Antibody Fv designs against the DUSP2 rhodanese domain

The target is the rhodanese domain of human dual specificity protein phosphatase 2 (DUSP2).

Target sequence: EAERTLLLDCRPFLAFCRRHVRAARPVPWNALLRRRARGPPAAVLACLLPDRALRTRLVRGELARAVVLDEGSASVAELRPDSPAHVLLAALLHETRAGPTAVYFLRGGFDGFQGCCPDLCS

Starting Fv, numbered sequentially along each chain: VH: QVQLVQSGAEVKKPGSSVKVSCKASGYTFTDYNISWVRQAPGQGLEYLGIIIQLLDYANYNEKFKGRVTITADKSTSTAYMELSSLRSEDTAVYYCARGGDGTDFTFGDLDVWGQGTMVTVSS VL: DVVMTQSPLSLPVTLGQPASISCRSSQSLVLSNGNNYLYWFQQRPGQSPRRLIYKASNRASGVPDRFSGSGSGTDFTLKISRVEAEDVGVYYCMQSRHFPFTFGQGTKLEIK

A model of the two together, with the target as the first chain:
């Protein structure tokens, strides 16, 4: 399951705790991490994906996909450059560029997902 | 360019199963969802379900309660819909359709449709 | 399931005249991002459905500008400003806000 698709939820942690896509992982985001988001892509990714084993498998190309979602943005173009989803996508695309892992943004976010697929939410 | 080509017409007996294929070309198959819709003769459209390829998950209209299975084969860029325990009222044209402009989560865009597969269920 | 109700079900129109098709949903189709998850499809005789309008008001690529969609929440309209012979067929609205996705009954457009 985790070896095929990594689903990353950039919504605030409290929103994640209320309801989220099953098997999604919350992405930490705060003022400190926002400042660190200006660093090299590998360092940014280490901050947003603190699970070292998962991060290592991702960078090695051992996952088929990484999918990023937020509350409900309709497209990547709608993302502010300093938002967690934008910062995470940029770091992921850079760190996975040499391998087979595909990086996606889930347009419509969690709000769209729960309307379509409530049984996949917990 | 972008195409969904479905398998040919089928004639089936009640109680049997049918598996319709939908081969995609002209785009990156795994980037899009595939939905299945049917249309009984002279009637409207009815949604069966969807395979959400980014998540390796299928969601089904509960009306078909365990009779429908939707799968995809990434190596052949082909989606499948299998309907079991066939009844005469399952006689319909079955369509596959892909979602929107790629990554739109709404699933219901259905921007490209296959040509349809007539399935006739008769004794 | 969300019930989608189209009106009229049969629509004879003189060439060159406008046509209007109504679609009403039993539940709101608006999502938090402001989009209405309502779609219009055209099915010409003997053909597969073709998407005309996505998210209530956006014309799909290759669809003539005489087609337009409007509405929000539960009430939606497809308009054809000047009907042409090639517009003959059945028009369906569909919602994708609430699973299972559901279609209206269809509106058969005919030329008089």
């Amino acid at each position: 399951e985790a070896e095929r698709t990594l689903l990353l939820d950039c919504r605030p942690f409290l929103a994640f705790c209320r309801r989220h896509v099953r098997a999604a992982r919350p992405v930490p985001w705060n003022a400190l991490l926002r400042r660190r988001a200006r660093g090299p892509p590998a360092a940014v990714l280490a901050c947003l994906l603190p699970d070292r084993a998962l991060r290592t498998r991702l960078v090695r190309g051992e996952l088929a996909r990484a999918v990023v979602l937020d509350e409900g943005s309709a497209s990547v173009a709608e993302l502010r450059p300093d938002s967690p989803a934008h910062v995470l996508l940029a770091a992921l695309l850079h760190e996975t560029r040499a391998g087979p892992t595909a990086v996606y943004f889930l347009r419509g976010g969690f709000d769209g997902f729960q309307g379509c697929c409530p049984d996949l939410c917990s | 360019q972008v195409q969904l080509v479905q398998s040919g017409a089928e004639v089936k007996k009640p109680g049997s199963s049918v598996k319709v294929s939908c081969k995609a070309s002209g785009y990156t198959f795994t980037d899009y969802n595939i939905s299945w819709v049917r249309q009984a003769p002279g009637q409207g459209l009815e949604y069966l379900g969807i395979i959400i390829q980014l998540l390796d998950y299928a969601n089904y209209n509960e009306k078909f309660k365990g009779r429908v299975t939707i799968t995809a084969d990434k190596s052949t860029s082909t989606a499948y819909m299998e309907l079991s325990s066939l009844r005469s009222e399952d006689t319909a044209v079955y369509y596959c359709a892909r979602g929107g402009d790629g990554t739109d989560f709404t699933f219901g865009d259905l921007d490209v449709w296959g040509q349809g597969t007539m399935v006739t269920v008769s004794s | 399931d969300v019930v989608m109700t189209q009106s009229p079900l049969s629509l004879p129109v003189t060439l060159g005249q406008p046509a209007s098709i109504s679609c009403r949903s039993s539940q709101s189709l608006v999502l938090s991002n402001g989009n209405n998850y309502l779609y219009w499809f055209q099915q010409r005789p003997g053909q597969s459905p073709r998407r005309l309008i996505y998210k209530a008001s956006n014309r799909a690529s290759g669809v003539p500008d005489r087609f337009s969609g409007s509405g929000s929440g539960t009430d939606f309209t497809l308009k054809i400003s000047r009907v042409e012979a090639e517009d003959v067929g059945v028009y369906y609205c569909m919602q994708s806000r609430h699973f299972p996705f559901t279609f209206g009954q269809g509106t058969k457009l005919e030329i008089k």

All structures and effects on binding here are computed from a model of the interface, not measured.

With heavy-chain T103L installed, the Fv is predicted to bind about as well as the starting design, which remains the template. Leucine keeps threonine's backbone hydrogen bond to target Arg107 and adds packing against target Tyr104. Heavy-chain Leu54 loses its own contact with that tyrosine, which may cancel the benefit.

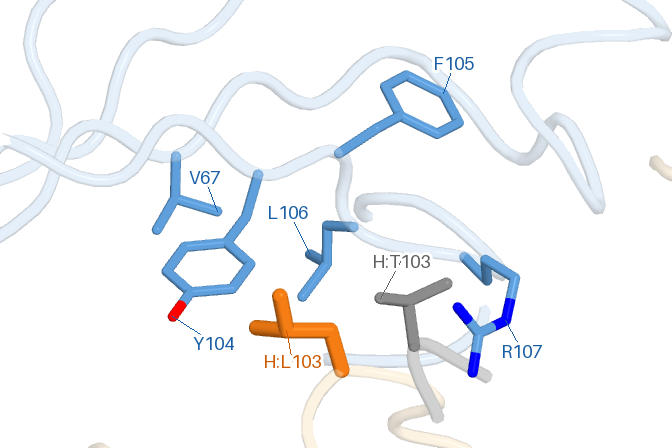
Heavy-chain T103L, with the old side chain gray, the new one orange, and target residues including Tyr104 and Arg107 blue. Dashes in these pictures mark polar contacts in a single prediction; some don't hold up in repeat predictions, and the text doesn't count them.

Heavy-chain L55V and Y57K with light-chain A60D leave the modelled hold on the target as it was. Heavy-chain Val55 only grazes target Leu7 and Phe113, where leucine packed, while heavy-chain Lys57 still lies against target Leu120. Light-chain position 60 makes no lasting contact. New polar bonds to target Arg65 may offset the lost packing.

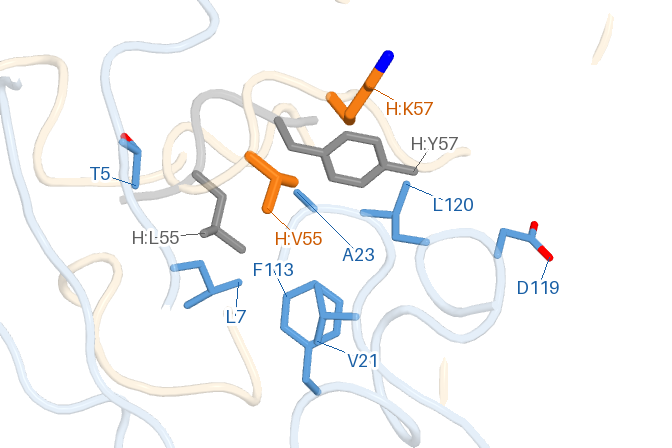
Heavy-chain L55V and Y57K with target residues including Leu7, Phe113 and Leu120.

Heavy-chain L54Y keeps predicted binding level with the template. The tyrosine, in CDR-H2, retains the backbone hydrogen bond to target Thr5 and the packing against target Arg65, but gives up the hydrogen bond to that arginine and the contact with target Tyr104. A new salt bridge from heavy-chain Asp31 to the arginine may compensate.

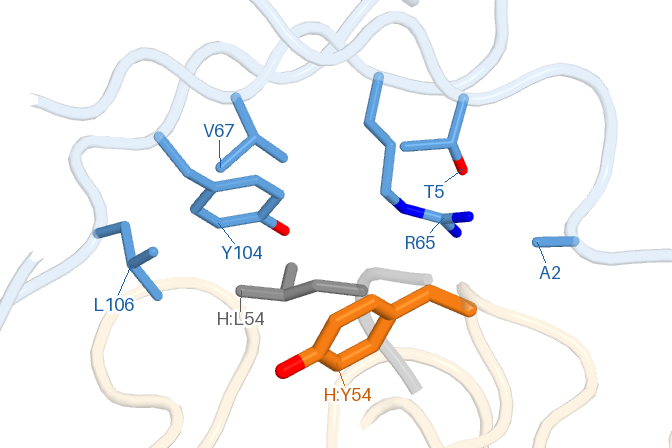
Heavy-chain L54Y with target residues including Thr5, Arg65 and Tyr104.

In terms of computed binding, heavy-chain Y57K alone is neither a gain nor a loss. Lysine rests on target Leu120 as tyrosine did, suggesting that its long hydrocarbon stem can stand in for the ring.

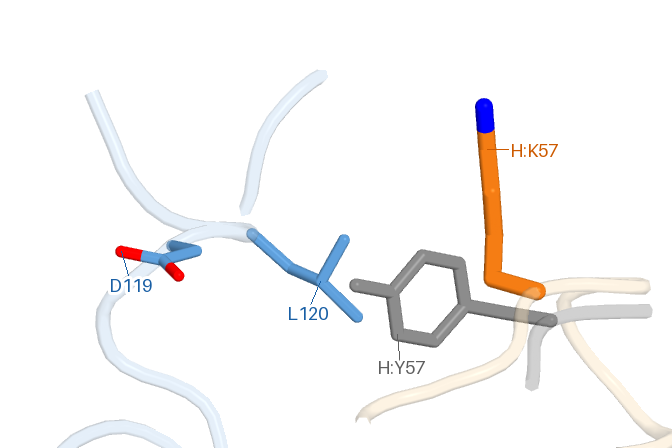
Heavy-chain Y57K beside target Asp119 and Leu120.

With heavy-chain Q53R, the Fv is expected to be a slightly better binder, and this mutant becomes the template. Neither side chain at this CDR-H2 position touches the target consistently. A close approach between the positive charges of heavy-chain Lys74 and target Arg65 disappears, so the benefit may be indirect.

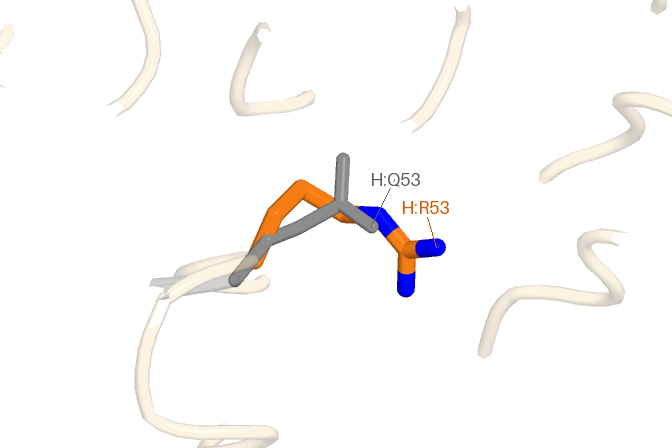
Heavy-chain Q53R, with no target residue near enough to draw.

Heavy-chain N33A leaves the predicted hold far looser than the template's, and is dropped. The asparagine, in CDR-H1, has no stable target contact, and the mutant cannot be placed on the target with confidence. Contacts do not explain the loss, though the asparagine may help shape the binding loops.

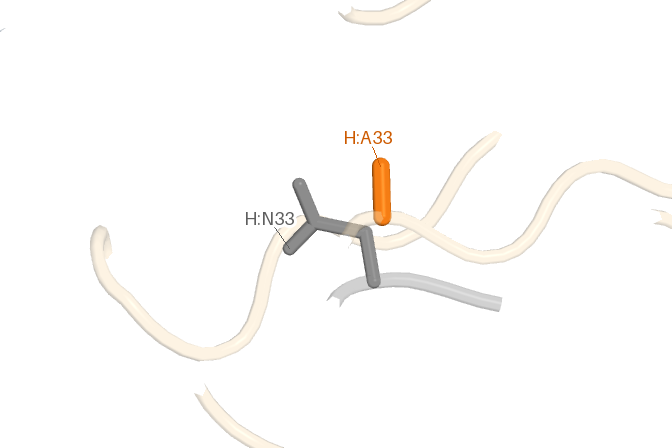
Heavy-chain N33A, with no target residue in drawing range.

Combining heavy-chain D31N, R53Q and T106D brings computed binding down, so the template stands. Heavy-chain Asn31 hydrogen bonds to target Tyr104, but heavy-chain Asp106 loses threonine's packing against target Gly112. With position 53 reverted, heavy-chain Lys74 again sits near target Arg65. Either that repulsion or the lost packing could contribute, and the mutant does not separate them.

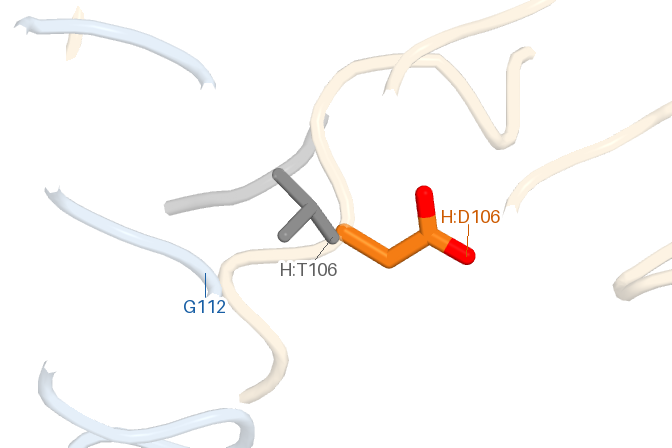
Heavy-chain T106D beside target Gly112.

For predicted binding, heavy-chain D101P is no advance and no setback. Proline removes this CDR-H3 position's salt bridge to target Arg107, while heavy-chain Asp31 gains bonds to target Arg65 and Tyr104. The original bridge seems either dispensable or replaceable.

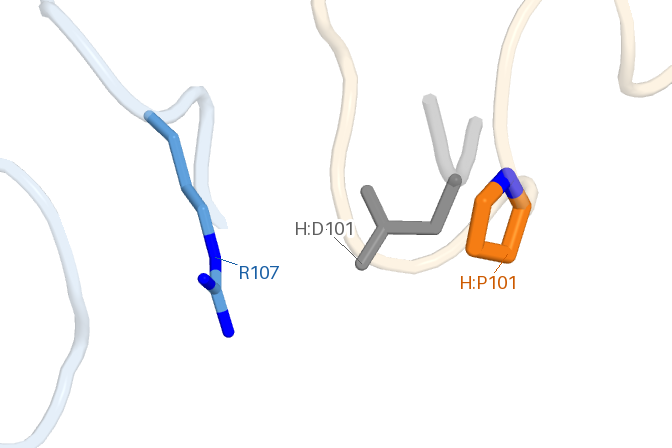
Heavy-chain D101P beside target Arg107.

With heavy-chain Y57L and F105W and light-chain L31G installed, the Fv is modelled as an inferior binder, and none is kept. Heavy-chain Leu57 still meets target Leu120, and heavy-chain Trp105 still meets target Leu106 and Phe113. Glycine, however, cannot supply the packing that light-chain Leu31 made against target Asp111 and Gly112. That is a plausible cause, although the bulkier tryptophan may also disturb CDR-H3, which loses contacts elsewhere.

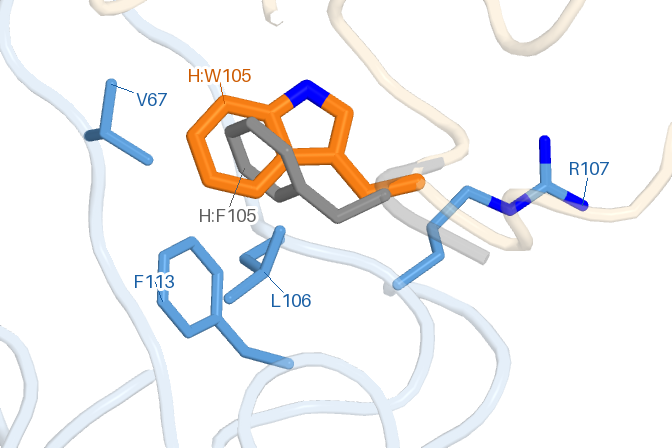
Heavy-chain F105W among target Val67, Leu106, Arg107 and Phe113.

Heavy-chain L55V, D101E and T103L together leave the expected grip about the same. Valine loses the packing against target Phe113, glutamate fails to keep the salt bridge to target Arg107, and leucine stays on target Tyr104 without threonine's hydrogen bonds. New contacts from heavy-chain Asp31 to target Tyr104 and from heavy-chain Ile52 to target Cys117 may make up the difference.

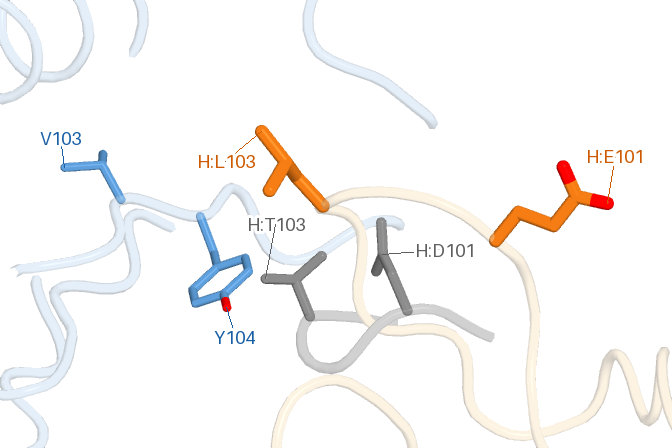
Heavy-chain T103L and D101E near target Val103 and Tyr104, with the old binder laid onto the new pose.

Light-chain Y37L raises predicted binding and joins heavy-chain Q53R in the template. Neither tyrosine nor leucine at this CDR-L1 position has a persistent target contact, and heavy-chain Thr106 even loses its packing against target Gly112. The contacts do not account for the gain; perhaps the smaller side chain lets neighbouring loops settle differently.

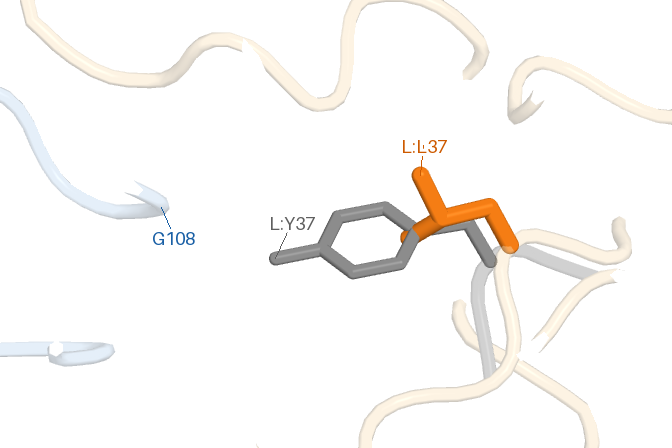
Light-chain Y37L with target Gly108.

In terms of modelled binding, heavy-chain D56N and T103M with light-chain H98N amount to neither gain nor loss. Methionine extends the packing from target Tyr104 to target Phe105 and keeps the backbone bond to target Arg107, though threonine's additional hydrogen bond goes. Heavy-chain Asn56 lacks aspartate's salt bridge to target Arg65, and light-chain position 98 still only brushes target Gly115. Added packing and lost polar bonds may balance.

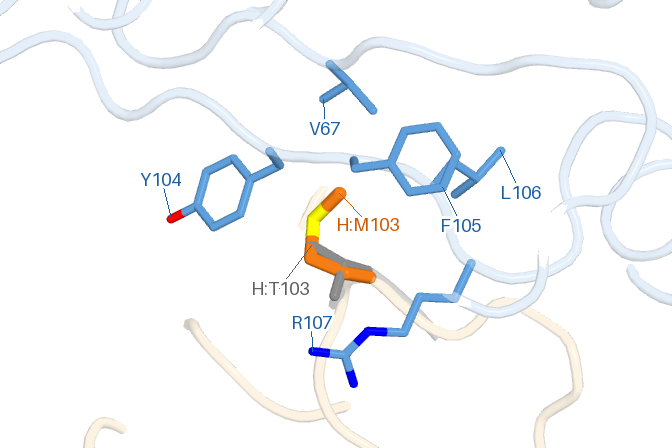
Heavy-chain T103M with target residues including Tyr104, Phe105 and Arg107.

With heavy-chain Y57K placed on the updated template, the Fv is predicted to be an equivalent binder. Lysine again preserves the contact with target Leu120. Nearby, heavy-chain Ile52 gains packing against target Cys117 and Leu120 as heavy-chain Leu55 leaves target Phe113, apparently an even trade.

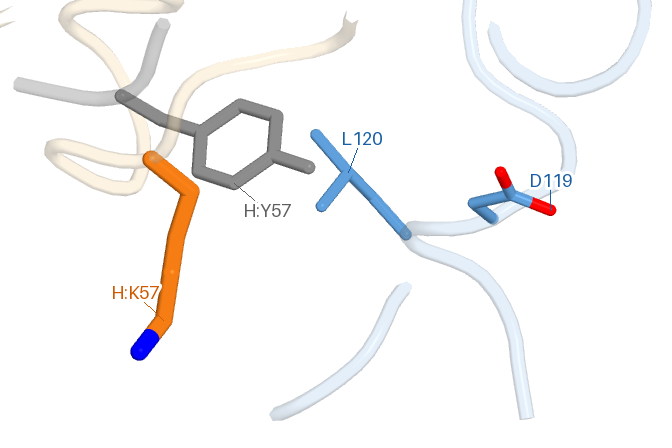
Heavy-chain Y57K with target Asp119 and Leu120.

Heavy-chain Y57K, T103L and T106S together make the computed hold tighter, and all three enter the template. Heavy-chain Leu103 covers target Val67 and Leu106 as well as Tyr104, a hydrophobic patch suited to its side chain, and keeps the backbone bond to target Arg107. Heavy-chain Ser106, where threonine had no steady partner, meets target Ala74 and also pairs with the backbone of target Arg107. The lysine stays on target Leu120. Y57K and T103L were each neutral alone, the latter on the starting design, and T106S is not isolated, so the gain may come from the serine or from the combination.

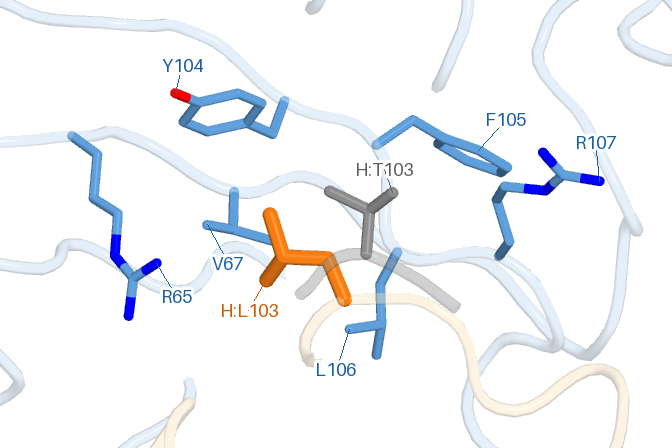
Heavy-chain T103L with target residues including Val67, Tyr104, Leu106 and Arg107.

Light-chain F101Y leaves expected binding flat. Phenylalanine in CDR-L3 sits against target Cys116, whereas the more polar tyrosine makes only glancing contact. Heavy-chain Asn59 loses its hydrogen bond to that cysteine's backbone, but heavy-chain Ile50 now packs on the cysteine, possibly filling in.

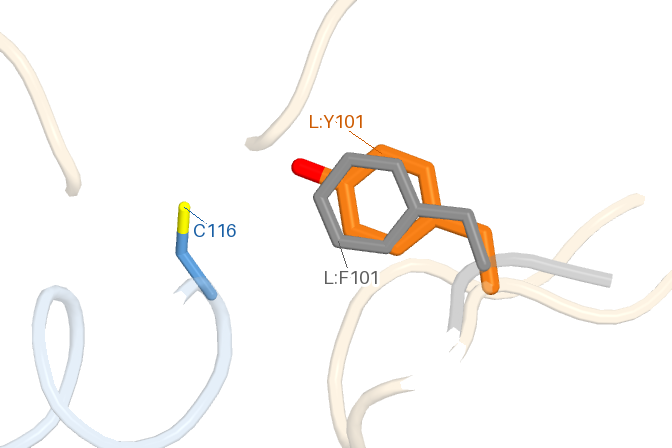
Light-chain F101Y beside target Cys116.

For predicted binding, heavy-chain R53K and D101T with light-chain L31A are a step backward, and the template is unchanged. Neither heavy-chain position has a firm target contact before or after. Alanine hardly reaches target Asp111, where light-chain Leu31 packed, and heavy-chain Leu54 comes away from target Leu106 and Phe113. The result echoes the mutant containing light-chain L31G, but again the cause is not isolated.

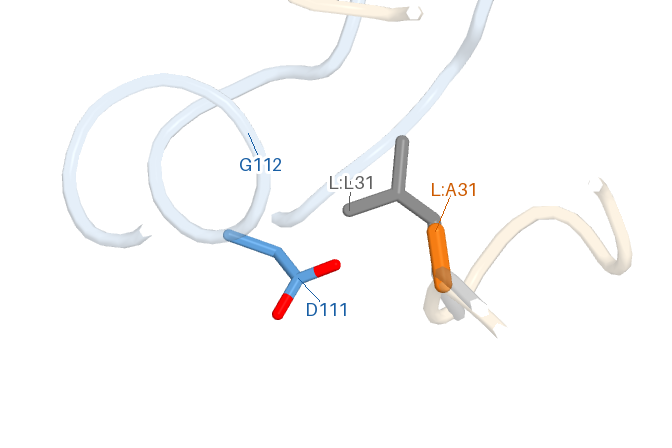
Light-chain L31A beside target Asp111 and Gly112.

With heavy-chain D104V installed, the Fv is computed to match the template. Aspartate's packing and salt bridge with target Arg107 give way to valine's packing against target Tyr104, and heavy-chain Asp31 gains a salt bridge to target Arg65. As with heavy-chain D101P, a charge pair with target Arg107 appears replaceable.

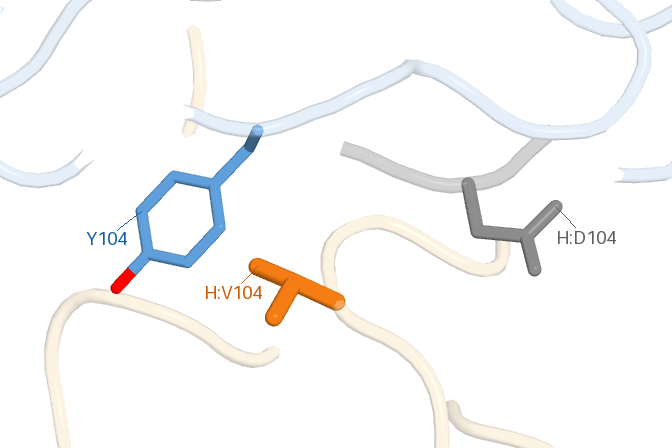
Heavy-chain D104V near target Tyr104, with the old binder laid onto the new pose.

Heavy-chain L54I loosens the modelled hold relative to the template and is not kept. Isoleucine retains the contact with target Phe113 but loses target Leu106, while heavy-chain Ile52 and Leu103 slip off target Leu120 and Val67, respectively. Branching closer to the backbone may fit this surface less well, despite some new contacts elsewhere.

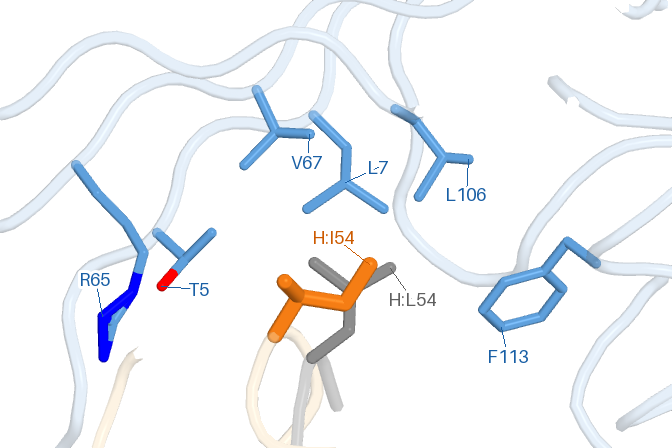
Heavy-chain L54I with target residues including Val67, Leu106 and Phe113.

The best design carries heavy-chain Q53R, Y57K, T103L and T106S with light-chain Y37L. It is predicted to bind far better than the start, with a confidently modelled interface.

Final sequence: VH: QVQLVQSGAEVKKPGSSVKVSCKASGYTFTDYNISWVRQAPGQGLEYLGIIIRLLDKANYNEKFKGRVTITADKSTSTAYMELSSLRSEDTAVYYCARGGDGLDFSFGDLDVWGQGTMVTVSS VL: DVVMTQSPLSLPVTLGQPASISCRSSQSLVLSNGNNLLYWFQQRPGQSPRRLIYKASNRASGVPDRFSGSGSGTDFTLKISRVEAEDVGVYYCMQSRHFPFTFGQGTKLEIK

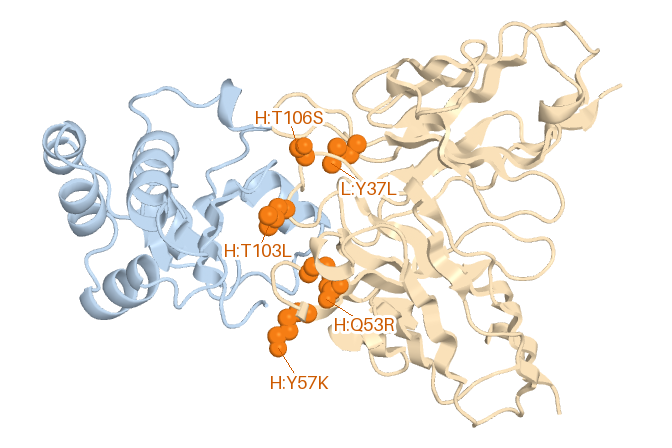
The final complex, with the target pale blue, the binder pale orange and the side chains that differ from the start as orange spheres.

The predictions favor a CDR-H3 that combines hydrophobic packing with backbone pairing. Heavy-chain Leu103 and Phe105 cover target Val67, Tyr104, Leu106 and Phe113 and, along with the small heavy-chain Ser106, hydrogen bond to the backbone of target Arg107. Salt bridges to that arginine can be traded away. In CDR-H2, nonpolar heavy-chain Ile52, Leu54 and Leu55 extend the packing toward target Cys117 and Leu120, and position 57 accepts tyrosine or lysine. Light-chain Leu31, Ser32 and Arg97 meet target Asp111 with packing, hydrogen bonds and positive charge, while aromatic light-chain Phe99 and Phe101 rest on target Cys116.

Away from direct contact, the predictions favor leucine at light-chain 37, asparagine at heavy-chain 33 and, slightly, arginine at heavy-chain 53. They argue strongly against heavy-chain N33A and plainly against heavy-chain L54I, although tyrosine at 54 was tolerated on the starting design. Shortening light-chain Leu31, or introducing heavy-chain F105W or T106D, also warrants caution, though each appears only alongside other mutations.